# Reading a Binder Interface on an ABC Transporter ATP-Binding Protein

## The target and its site

The target is an ABC transporter ATP-binding protein from Thermoproteus, and the sequence used may be only one domain of it. Proteins of this family use ATP to power transport across membranes.

Target sequence: MGEHHRPQFPPASLDQVAGLVRVLYAMGGRVDAYKVDEEVEIDLGDLSLAIEAAKALGLVEAEQGDLQLTELGRSWAVGDLDDVKGELGQRLAEMSPFAELLKALRERGEVELKEVEELLCSSGYCDEAAIRRLINWGVRLRLFEVTPDDKVLPAERPKQK

The binder is a minibinder of 68 residues, built from three helices with a long loop between the first and second.

Starting binder sequence: SKKTKEEIVEILKKAIENAKKGILKKYAYNYEAYDYGFSYEDIYDFSKEEKKEIFKLFEELKEELKKL

Here is the predicted structure of the unmutated complex.
Amino acid sequence: MGEHHRPQFPPASLDQVAGLVRVLYAMGGRVDAYKVDEEVEIDLGDLSLAIEAAKALGLVEAEQGDLQLTELGRSWAVGDLDDVKGELGQRLAEMSPFAELLKALRERGEVELKEVEELLCSSGYCDEAAIRRLINWGVRLRLFEVTPDDKVLPAERPKQK
Amino acid sequence: SKKTKEEIVEILKKAIENAKKGILKKYAYNYEAYDYGFSYEDIYDFSKEEKKEIFKLFEELKEELKKL
């Protein structure tokens, strides 16, 4: 049993979080949470999950029934994900299930994608959509990479030019 | 809303053509910096054969970008 006292990442999709951040920016950066539902194309259950993921990543804060973009959230909304991916990657790497997965990769060097799916399920993420979202977050933030043969590897540093 | 393999192939071929023309863009490392409009969620359920086809195009793009 690998129970740790780490916050768990709410498994919203990256697109849902990006959409939330951009809608909040377009609405002035601080919005009554109730009104956000009218502006995003996310169903209510997924909107709540996207809000919690954005809060966990430090993109959004909740204050007195309002949602407010942080400076990090504004940086993403004005620029793109590459402008903030270093900070987001650092935050995700400290959360479950990424901390556990990255530890496994450091110890073994390489893990089959099926074994990653099993690790995610043992960490509480057994839903197929949640697994795909989590793998996409890790790949997009360069916490790890997945080969066409479904091997998961530590991310390689990009070649400098 | 998920992209098909054919759509992703077309996106990557266009990116390769742009790179050959000297249009400097951030390249994709499993994922594009200029938002090519797809992500690993689109690719996750492809067969290994399909994934290999896609990744060959990623490798070709990387080689073209190195020339810039």

The target's site is mixed in character. One helix presents Arg132, Arg133, Ile135, Asn136, Val139 and Arg140, with Arg142 just beyond. To one side lie the acidic residues Asp80, Asp82 and Asp83, with Lys85 close by in sequence. To the other, a strand carrying Val146 and Thr147 runs into Pro148, Asp149 and Asp150.

In the starting model, the binder's second helix lay on the arginine-rich helix through Tyr40, Glu41 and Tyr44, and Asp45 just after it formed a salt bridge with the target's Arg132. On the third helix, Lys51 and Lys52 paired with Asp150 and Asp149, while Phe55 rested on Thr147 and Pro148. All of this is computed: the structures are models, the outcomes come from a model's own judgment of the interface, and nothing was measured.

## The long loop facing the arginine-rich helix

The first design carried Glu32Asp + Ser39Asp, both on the binder's long loop. By the model it was far more likely to bind than the start, and it became the best design so far. Glu32 had only brushed the target's Arg140, whereas Asp32 formed a salt bridge with Lys85. Ser39 had lightly touched Asn136; Asp39 sat firmly against it and formed a salt bridge with Arg140, despite lying near the acidic Asp15. The binder also shifted, bringing its Tyr34 against Val139 and Arg140. Added negative charge probably suits this basic surface, but the two mutations came together and their shares cannot be separated.

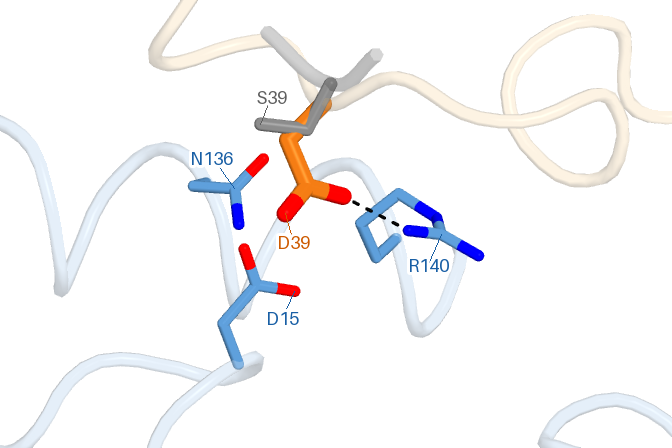
Ser39Asp on the binder, with the old side chain in gray, the new one in orange and the target's Asp15, Asn136 and Arg140 in blue. The close-ups each come from a single predicted structure, whose polar contacts are dashed; the text goes by what most predictions agree on, which may be fewer bonds.

The next design changed that same Tyr34 to arginine, Tyr34Arg. The calculation strongly disfavored it, and the best design so far stayed in place. Tyr34 had lain against the target's Val139 and Arg140; Arg34 only grazed Arg140. Two salt bridges made by neighboring binder residues also vanished, Asp32 with Lys85 and Asp35 with Arg140. A likely reason is that a positive side chain is poorly placed beside a target arginine.

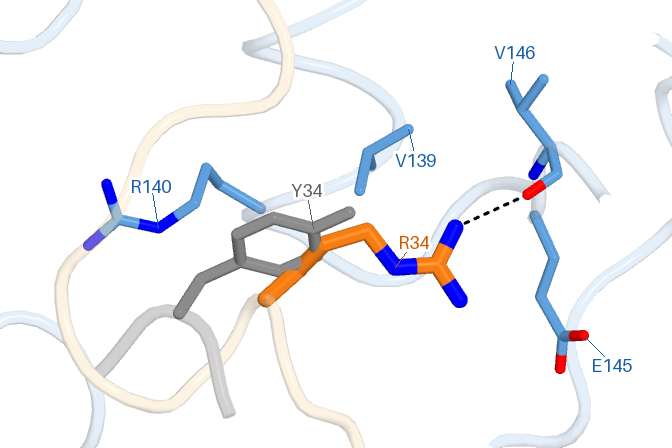
Tyr34Arg on the binder's long loop, with the target's Val139, Arg140, Glu145 and Val146.

Asn30Gln + Asp45Ile then altered both ends of the region, one residue in the long loop and one just after the second helix. This design was far less likely to bind, by the model, than the best design so far, which was kept. Asn30 had made slight contact with the target's Pro158 and Lys159, and Gln30 made none that was steady. Asp45 had held a salt bridge with Arg132, while Ile45 merely skimmed Arg132 and Glu128. The whole pose moved, and Tyr34 lost Val139. Isoleucine cannot pair with an arginine's charge, which may explain part of the drop, though the mutations were not tested apart.

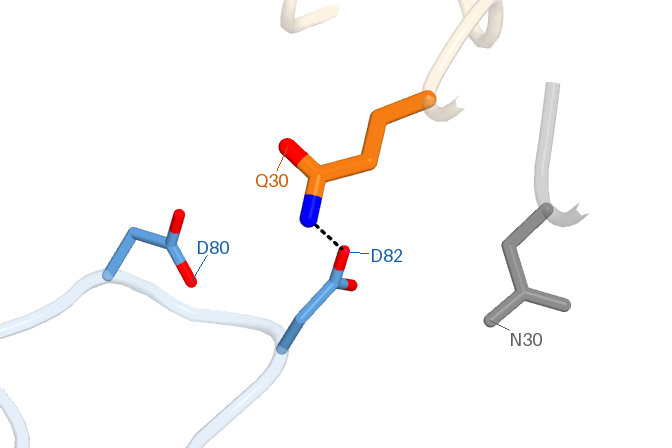
Asn30Gln, with the old binder laid onto the new pose, near the target's Asp80 and Asp82.

## Aromatic side chains on the loop and helices

Tyr34Phe + Phe55Tyr exchanged one aromatic residue for another at two places, the long loop and the third helix. The model saw essentially no change, so the best design so far was not replaced. Phe34 kept the contacts with the target's Val139 and Arg140. Tyr55 stayed against Thr147 and Pro148, and its side chain hydrogen-bonded to the backbone of Val146. Both positions kept an aromatic ring, which may be why little changed, although two opposing effects could also have canceled.

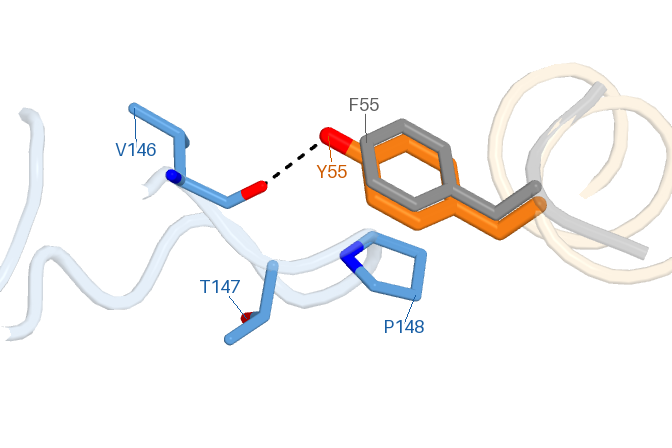
Phe55Tyr on the binder's third helix, with the target's Val146, Thr147 and Pro148.

Asp39Asn + Tyr44Gln followed, one mutation in the loop and one on the second helix. The calculation disfavored this design by a wide margin, and it was not carried forward. In the best design so far, Asp39 formed its salt bridge with the target's Arg140, and Tyr44 lay against Leu113, Arg132 and Ile135 with a hydrogen bond to Glu117. The variant could not be placed reliably, so its new contacts are unknown. Asparagine gives up a charge and glutamine gives up a ring; either loss, or both, could be responsible.

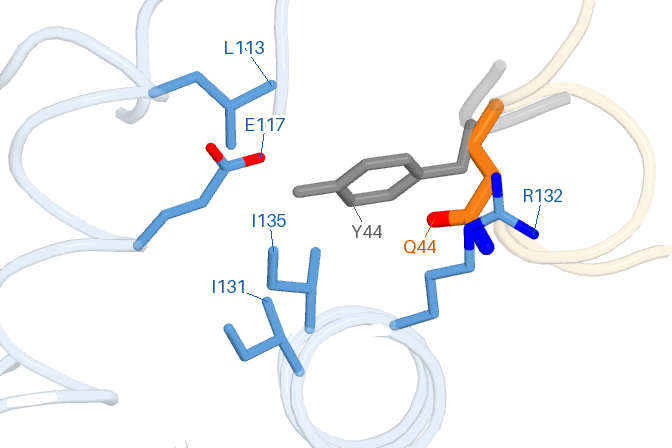
Tyr44Gln on the binder's second helix, with the target's Leu113, Glu117, Ile131, Arg132 and Ile135.

## The first helix

Asn18Asp lies on the binder's first helix. The model rated this design more likely to bind, a plain gain though not a large one, and it became the best design so far. Neither Asn18 nor Asp18 made steady contact with the target. Elsewhere, the binder's Asp32 added a salt bridge with Arg142, while Tyr29 lost its contact with Lys161. The contacts at position 18 do not explain the result.

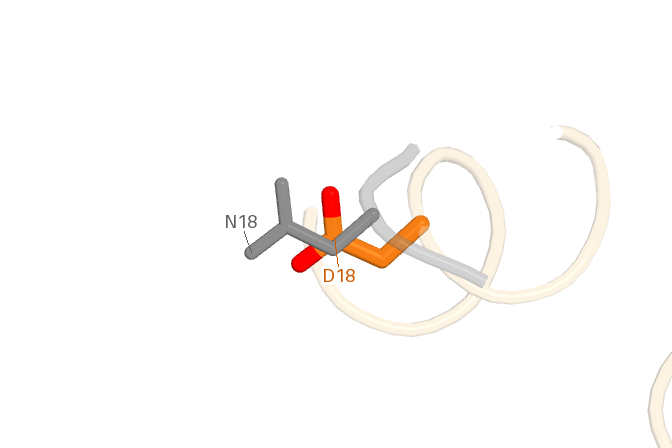
Asn18Asp on the binder's first helix, where no target residue is close enough to be drawn.

## The third helix and the loop's acids

Phe55Leu changed the third helix alone. It was far less likely to bind, by the model, and the best design so far stood. Phe55 had covered the target's Val146, Thr147 and Pro148; Leu55 kept only Pro148. Farther away, Tyr27 lost its contact with Asp82. Leucine is also greasy but smaller and not aromatic, so it probably fills this spot less well.

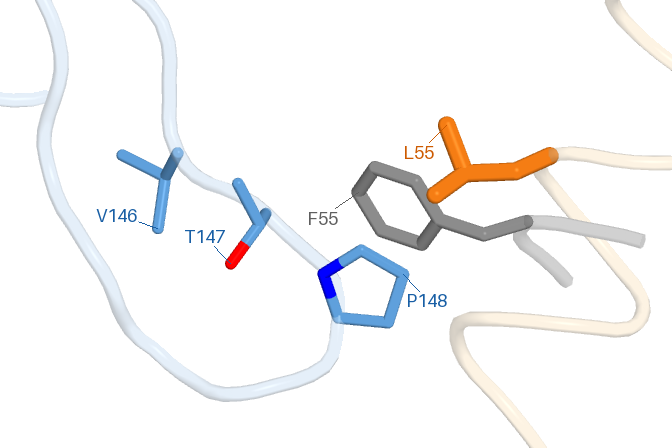
Phe55Leu on the binder's third helix, with the target's Val146, Thr147 and Pro148.

Asp32Glu lengthened an acidic side chain in the long loop by one carbon. The calculation disfavored it, clearly though not drastically, and the previous best was retained. Asp32 had formed salt bridges with both Lys85 and Arg142 of the target, and Glu32 kept only the one with Arg142. The binder's Lys26 also lost its salt bridge with Asp83. The longer side chain may be less able to serve both partners, even though its charge is the same.

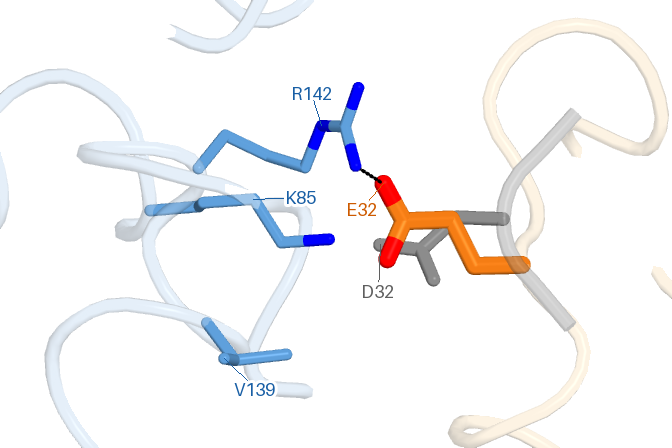
Asp32Glu on the binder's long loop, with the target's Lys85, Val139 and Arg142.

With Lys48Tyr, at the start of the third helix, the prediction hardly moved, and the best design so far remained. Lys48 had made only light contact with the target's Pro148, Asp149 and Asp150, while Tyr48 settled against Pro148 and Asp149. This fuller contact brought no predicted benefit, and the model's contacts do not show why.

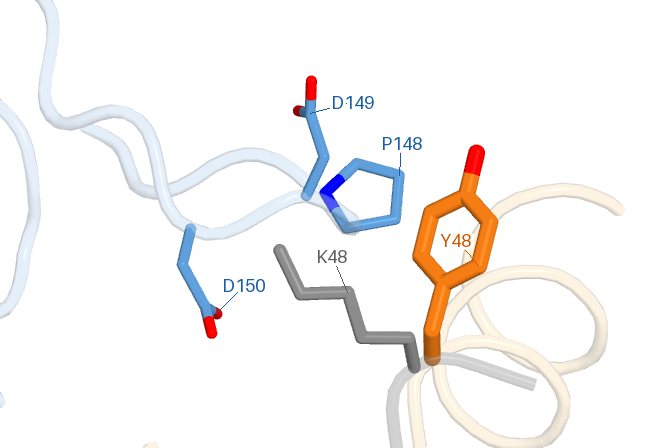
Lys48Tyr on the binder's third helix, with the target's Pro148, Asp149 and Asp150.

## The second helix and the middle of the loop

Glu41Asp shortened an acid on the second helix. By the model this design was about as likely to bind as the best design so far, which it did not replace. Glu41 had lain across the target's Arg132, Arg133 and Asn136. Asp41 gave up Arg133 but formed a salt bridge with Arg132, and the binder's backbone here kept its hydrogen bond to Asn136. The negative charge was preserved beside the arginines, which probably matters more than the exact length.

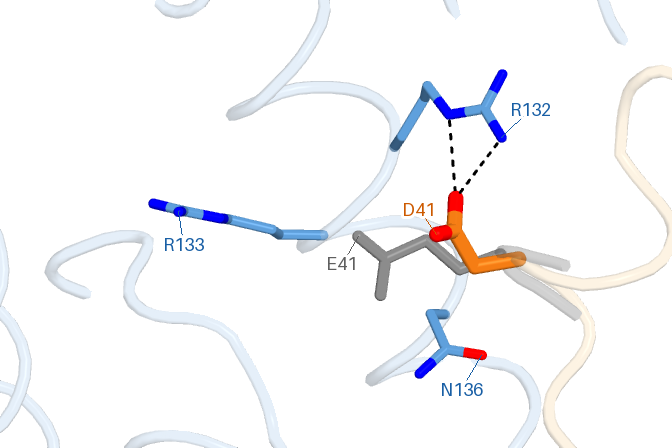
Glu41Asp on the binder's second helix, with the target's Arg132, Arg133 and Asn136.

Tyr34Lys returned to the middle of the long loop. The design was strongly disfavored by the calculation and was set aside. Lys34 gained a salt bridge with the target's Asp15 and still touched Arg140, but it lost Val139. Asp32 exchanged its salt bridge with Arg142 for one with Arg140. As a likely reason, lysine removes the ring and puts positive charge near Arg140, a cost that one new salt bridge did not repay.

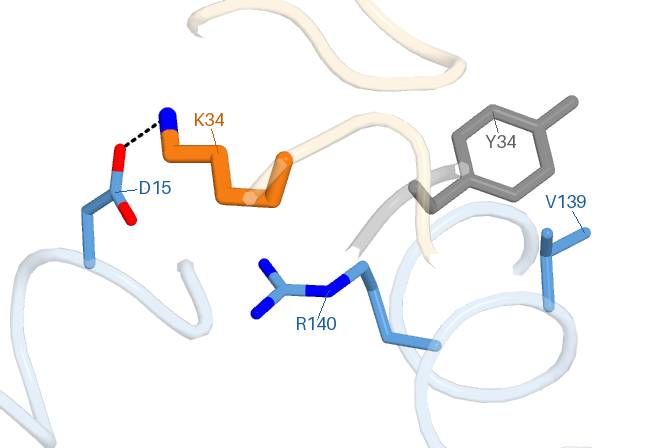
Tyr34Lys on the binder's long loop, with the target's Asp15, Val139 and Arg140.

## Loop and helix positions changed together

Phe38Glu + Lys52Arg joined a loop mutation to one on the third helix. The model considered this design far less likely to bind, and the best design so far was kept. Phe38 had only lightly met the target's Arg140, and Lys52 had formed a salt bridge with Asp149. No trustworthy placement was obtained for the variant. Arginine preserves the positive charge at 52, while glutamate replaces a greasy ring with a charge at 38, but nothing here isolates either effect.

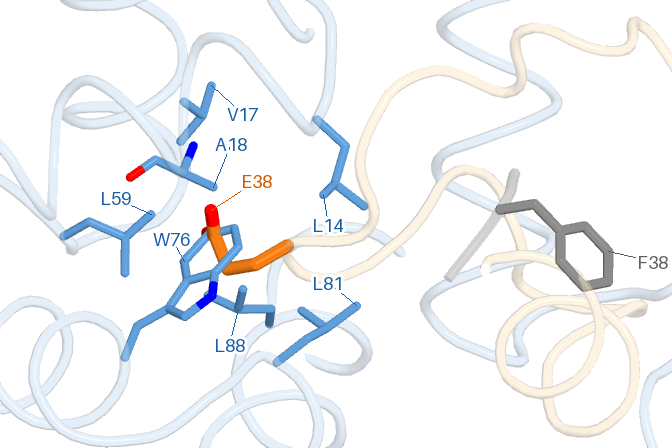
Phe38Glu, with the variant laid onto the earlier design's pose, near the target's Leu14, Val17, Ala18, Leu59, Trp76, Leu81 and Leu88.

Phe55Glu put an acid on the third helix where the aromatic ring had been. Its predicted binding fell far below that of the best design so far, which was unchanged. The ring's contacts with the target's Val146, Thr147 and Pro148 had no dependable replacement, because the variant's pose was uncertain. A charged side chain is probably a poor substitute for a greasy ring against valine and proline.

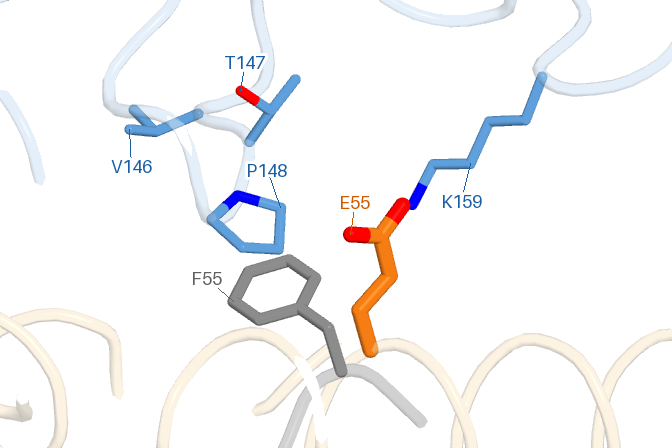
Phe55Glu on the binder's third helix, with the target's Val146, Thr147, Pro148 and Lys159.

Tyr44Met + Phe55Ser removed an aromatic ring from each of two helices. The calculation heavily disfavored the design, leaving the best so far in place. Tyr44 had contacted the target's Leu113, Arg132 and Ile135 and hydrogen-bonded to Glu117, and Phe55 had covered the Val146 to Pro148 stretch. Again the variant could not be placed with confidence. Losing both rings is a plausible cause, but the share of each is unknown.

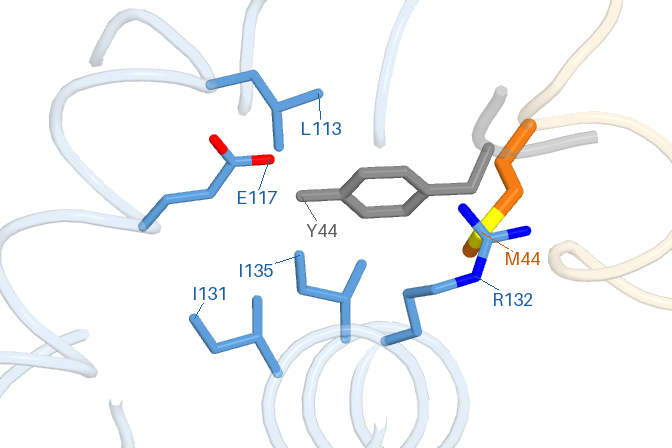
Tyr44Met on the binder's second helix, with the target's Leu113, Glu117, Ile131, Arg132 and Ile135.

Lys26Leu + Asp45Asn removed two charges, one early in the long loop and one after the second helix. By the model, binding became far less likely, and the mutations were not adopted. Lys26 had formed salt bridges with the target's Asp80 and Asp83; Leu26 instead lay against Lys161. Asp45 had paired with Arg132, and Asn45 hydrogen-bonded to Glu128. The pose shifted, and the binder's Asp32 left Lys85 for Arg140. The lost charge pairs probably contributed, in proportions that cannot be assigned.

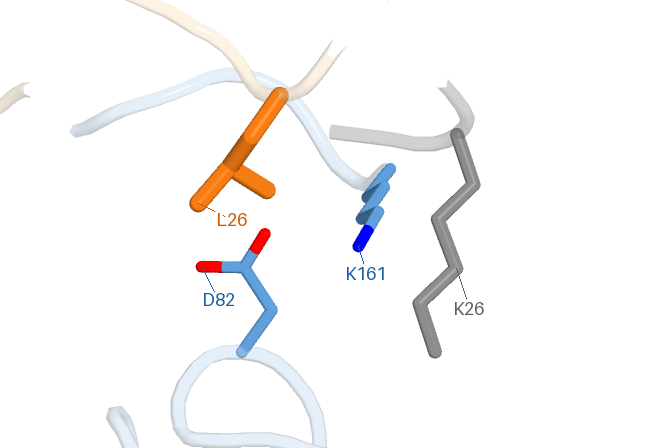
Lys26Leu, with the old binder laid onto the new pose, near the target's Asp82 and Lys161.

## Positions at the edge of the interface

Asp18Asn + Ala33Ile restored the original residue on the first helix and enlarged a small one in the long loop. The model found no real difference, and the best design so far stayed. Neither position touched the target steadily before or after. Nearby, Lys26 lost its salt bridges with Asp80 and Asp83, while Tyr27 gained a hydrogen bond to Asp83. That Asn18 returned without a clear penalty leaves doubt about how much Asp18 contributes, since Ala33Ile might have masked a loss.

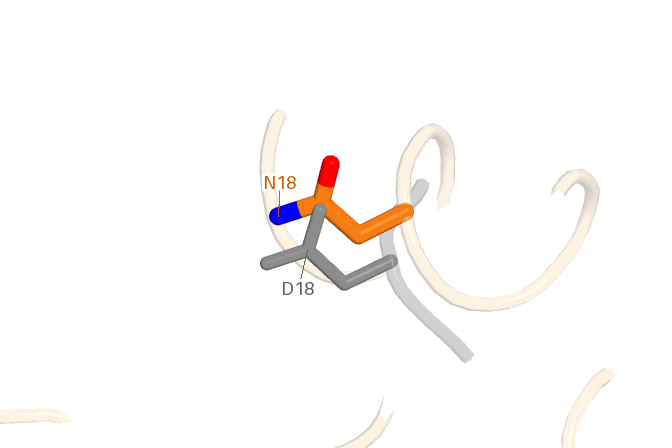
Asp18Asn on the binder's first helix, where no target residue is close enough to be drawn.

Tyr31Arg placed a positive charge in the long loop. This design was less likely to bind, by the model, and did not displace the best so far. Tyr31 had made no steady contact, and Arg31 formed a salt bridge with the target's Asp82. Yet Lys26 lost its salt bridges with Asp80 and Asp83, and Asn30 lost its hydrogen bond to Asp82. The new arginine may have disturbed neighbors that were already serving this acidic patch.

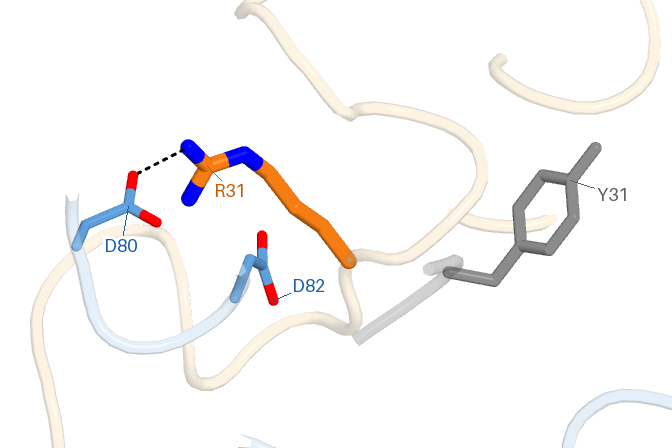
Tyr31Arg, with the old binder laid onto the new pose, near the target's Asp80 and Asp82.

Phe55Asn put a small polar side chain on the third helix. The calculation disfavored it by a large margin, and the best design so far held. The contacts with the target's Val146, Thr147 and Pro148 again gave way to a pose too uncertain to read. Asparagine has neither the ring nor the greasy surface of phenylalanine, which probably accounts for the fall.

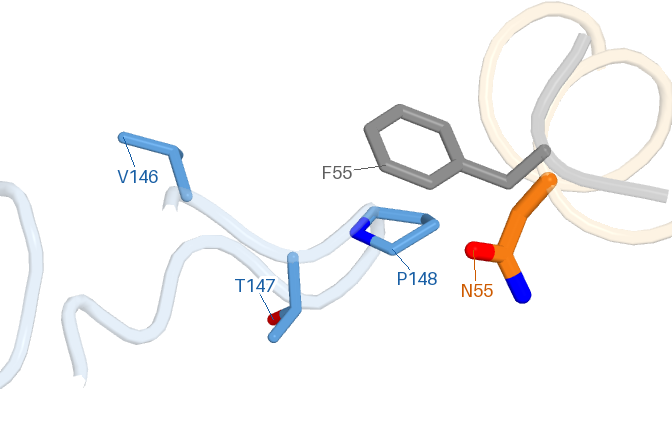
Phe55Asn on the binder's third helix, with the target's Val146, Thr147 and Pro148.

Ala33Ile was also modeled alone. Predicted binding was about the same, so the best design so far was not replaced. Neither alanine nor isoleucine met the target steadily. Around them, Lys26 lost Asp80 and Asp35 lost Arg140, while Tyr27 gained a hydrogen bond to Asp83 and Lys48 gained contact with Asp149. These gains and losses may roughly balance.

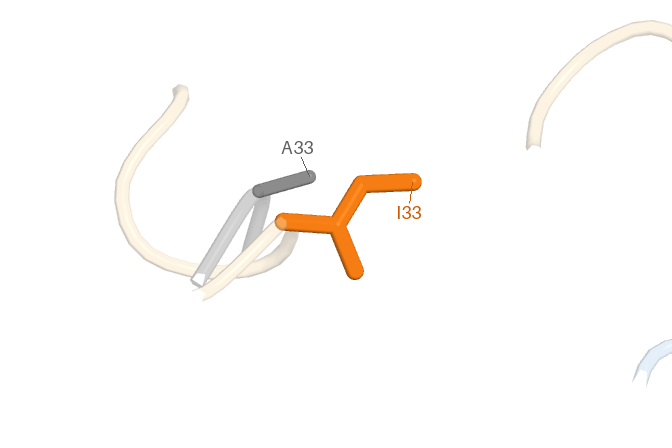
Ala33Ile on the binder's long loop, where no target residue is close enough to be drawn.

## The best design overall

The overall best is the design carrying Glu32Asp + Ser39Asp + Asn18Asp. By the model it is far more likely to bind than the starting binder.

Final binder sequence: SKKTKEEIVEILKKAIEDAKKGILKKYAYNYDAYDYGFDYEDIYDFSKEEKKEIFKLFEELKEELKKL

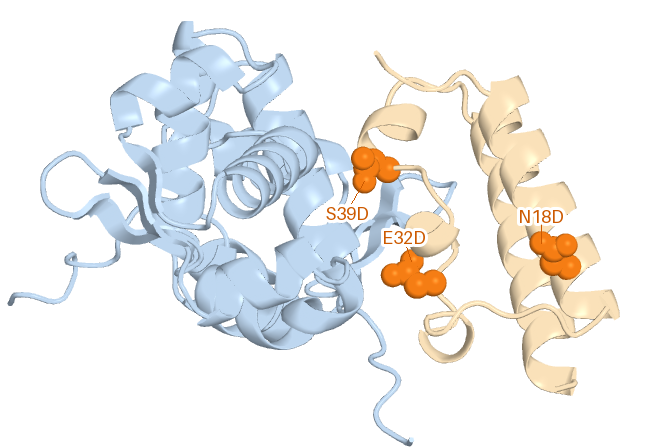
The whole final complex, with the target in pale blue, the binder in pale orange and the side chains that differ from the start as orange spheres.

## What this target wants from a binder

The predictions favor an aromatic ring at binder position 55, against the target's Val146, Thr147 and Pro148. Leucine, glutamate and asparagine each failed there alone in the calculation, while tyrosine was tolerated alongside Tyr34Phe. Position 34, beside Val139 and Arg140, also favors a ring: phenylalanine was tolerated in that same pair, but arginine and lysine were strongly disfavored. Tyr44 probably belongs with these two, though it was only ever changed together with another residue.

Facing the target's basic residues, the predictions favor acids. Aspartate at 32, near Lys85 and Arg142, was preferred to glutamate, whereas at 41, near Arg132, either acid served. Asp39 and Asp45, paired with Arg140 and Arg132, fit the same pattern, but their evidence comes from combined mutations. Facing the target's acids, lysines at 26, 51 and 52 make suitable charge pairs; 26 and 52 were changed only in combination, and 51 not at all.

The predictions advise against positive charge at 34, against losing the ring at 55, and against assuming that an added contact helps: Tyr31Arg gained a salt bridge and was rated worse, and Lys48Tyr gained contact for nothing. Position 33 appears tolerant of a larger side chain. Asp18 was favored when introduced, but for no visible reason, and its value remains uncertain.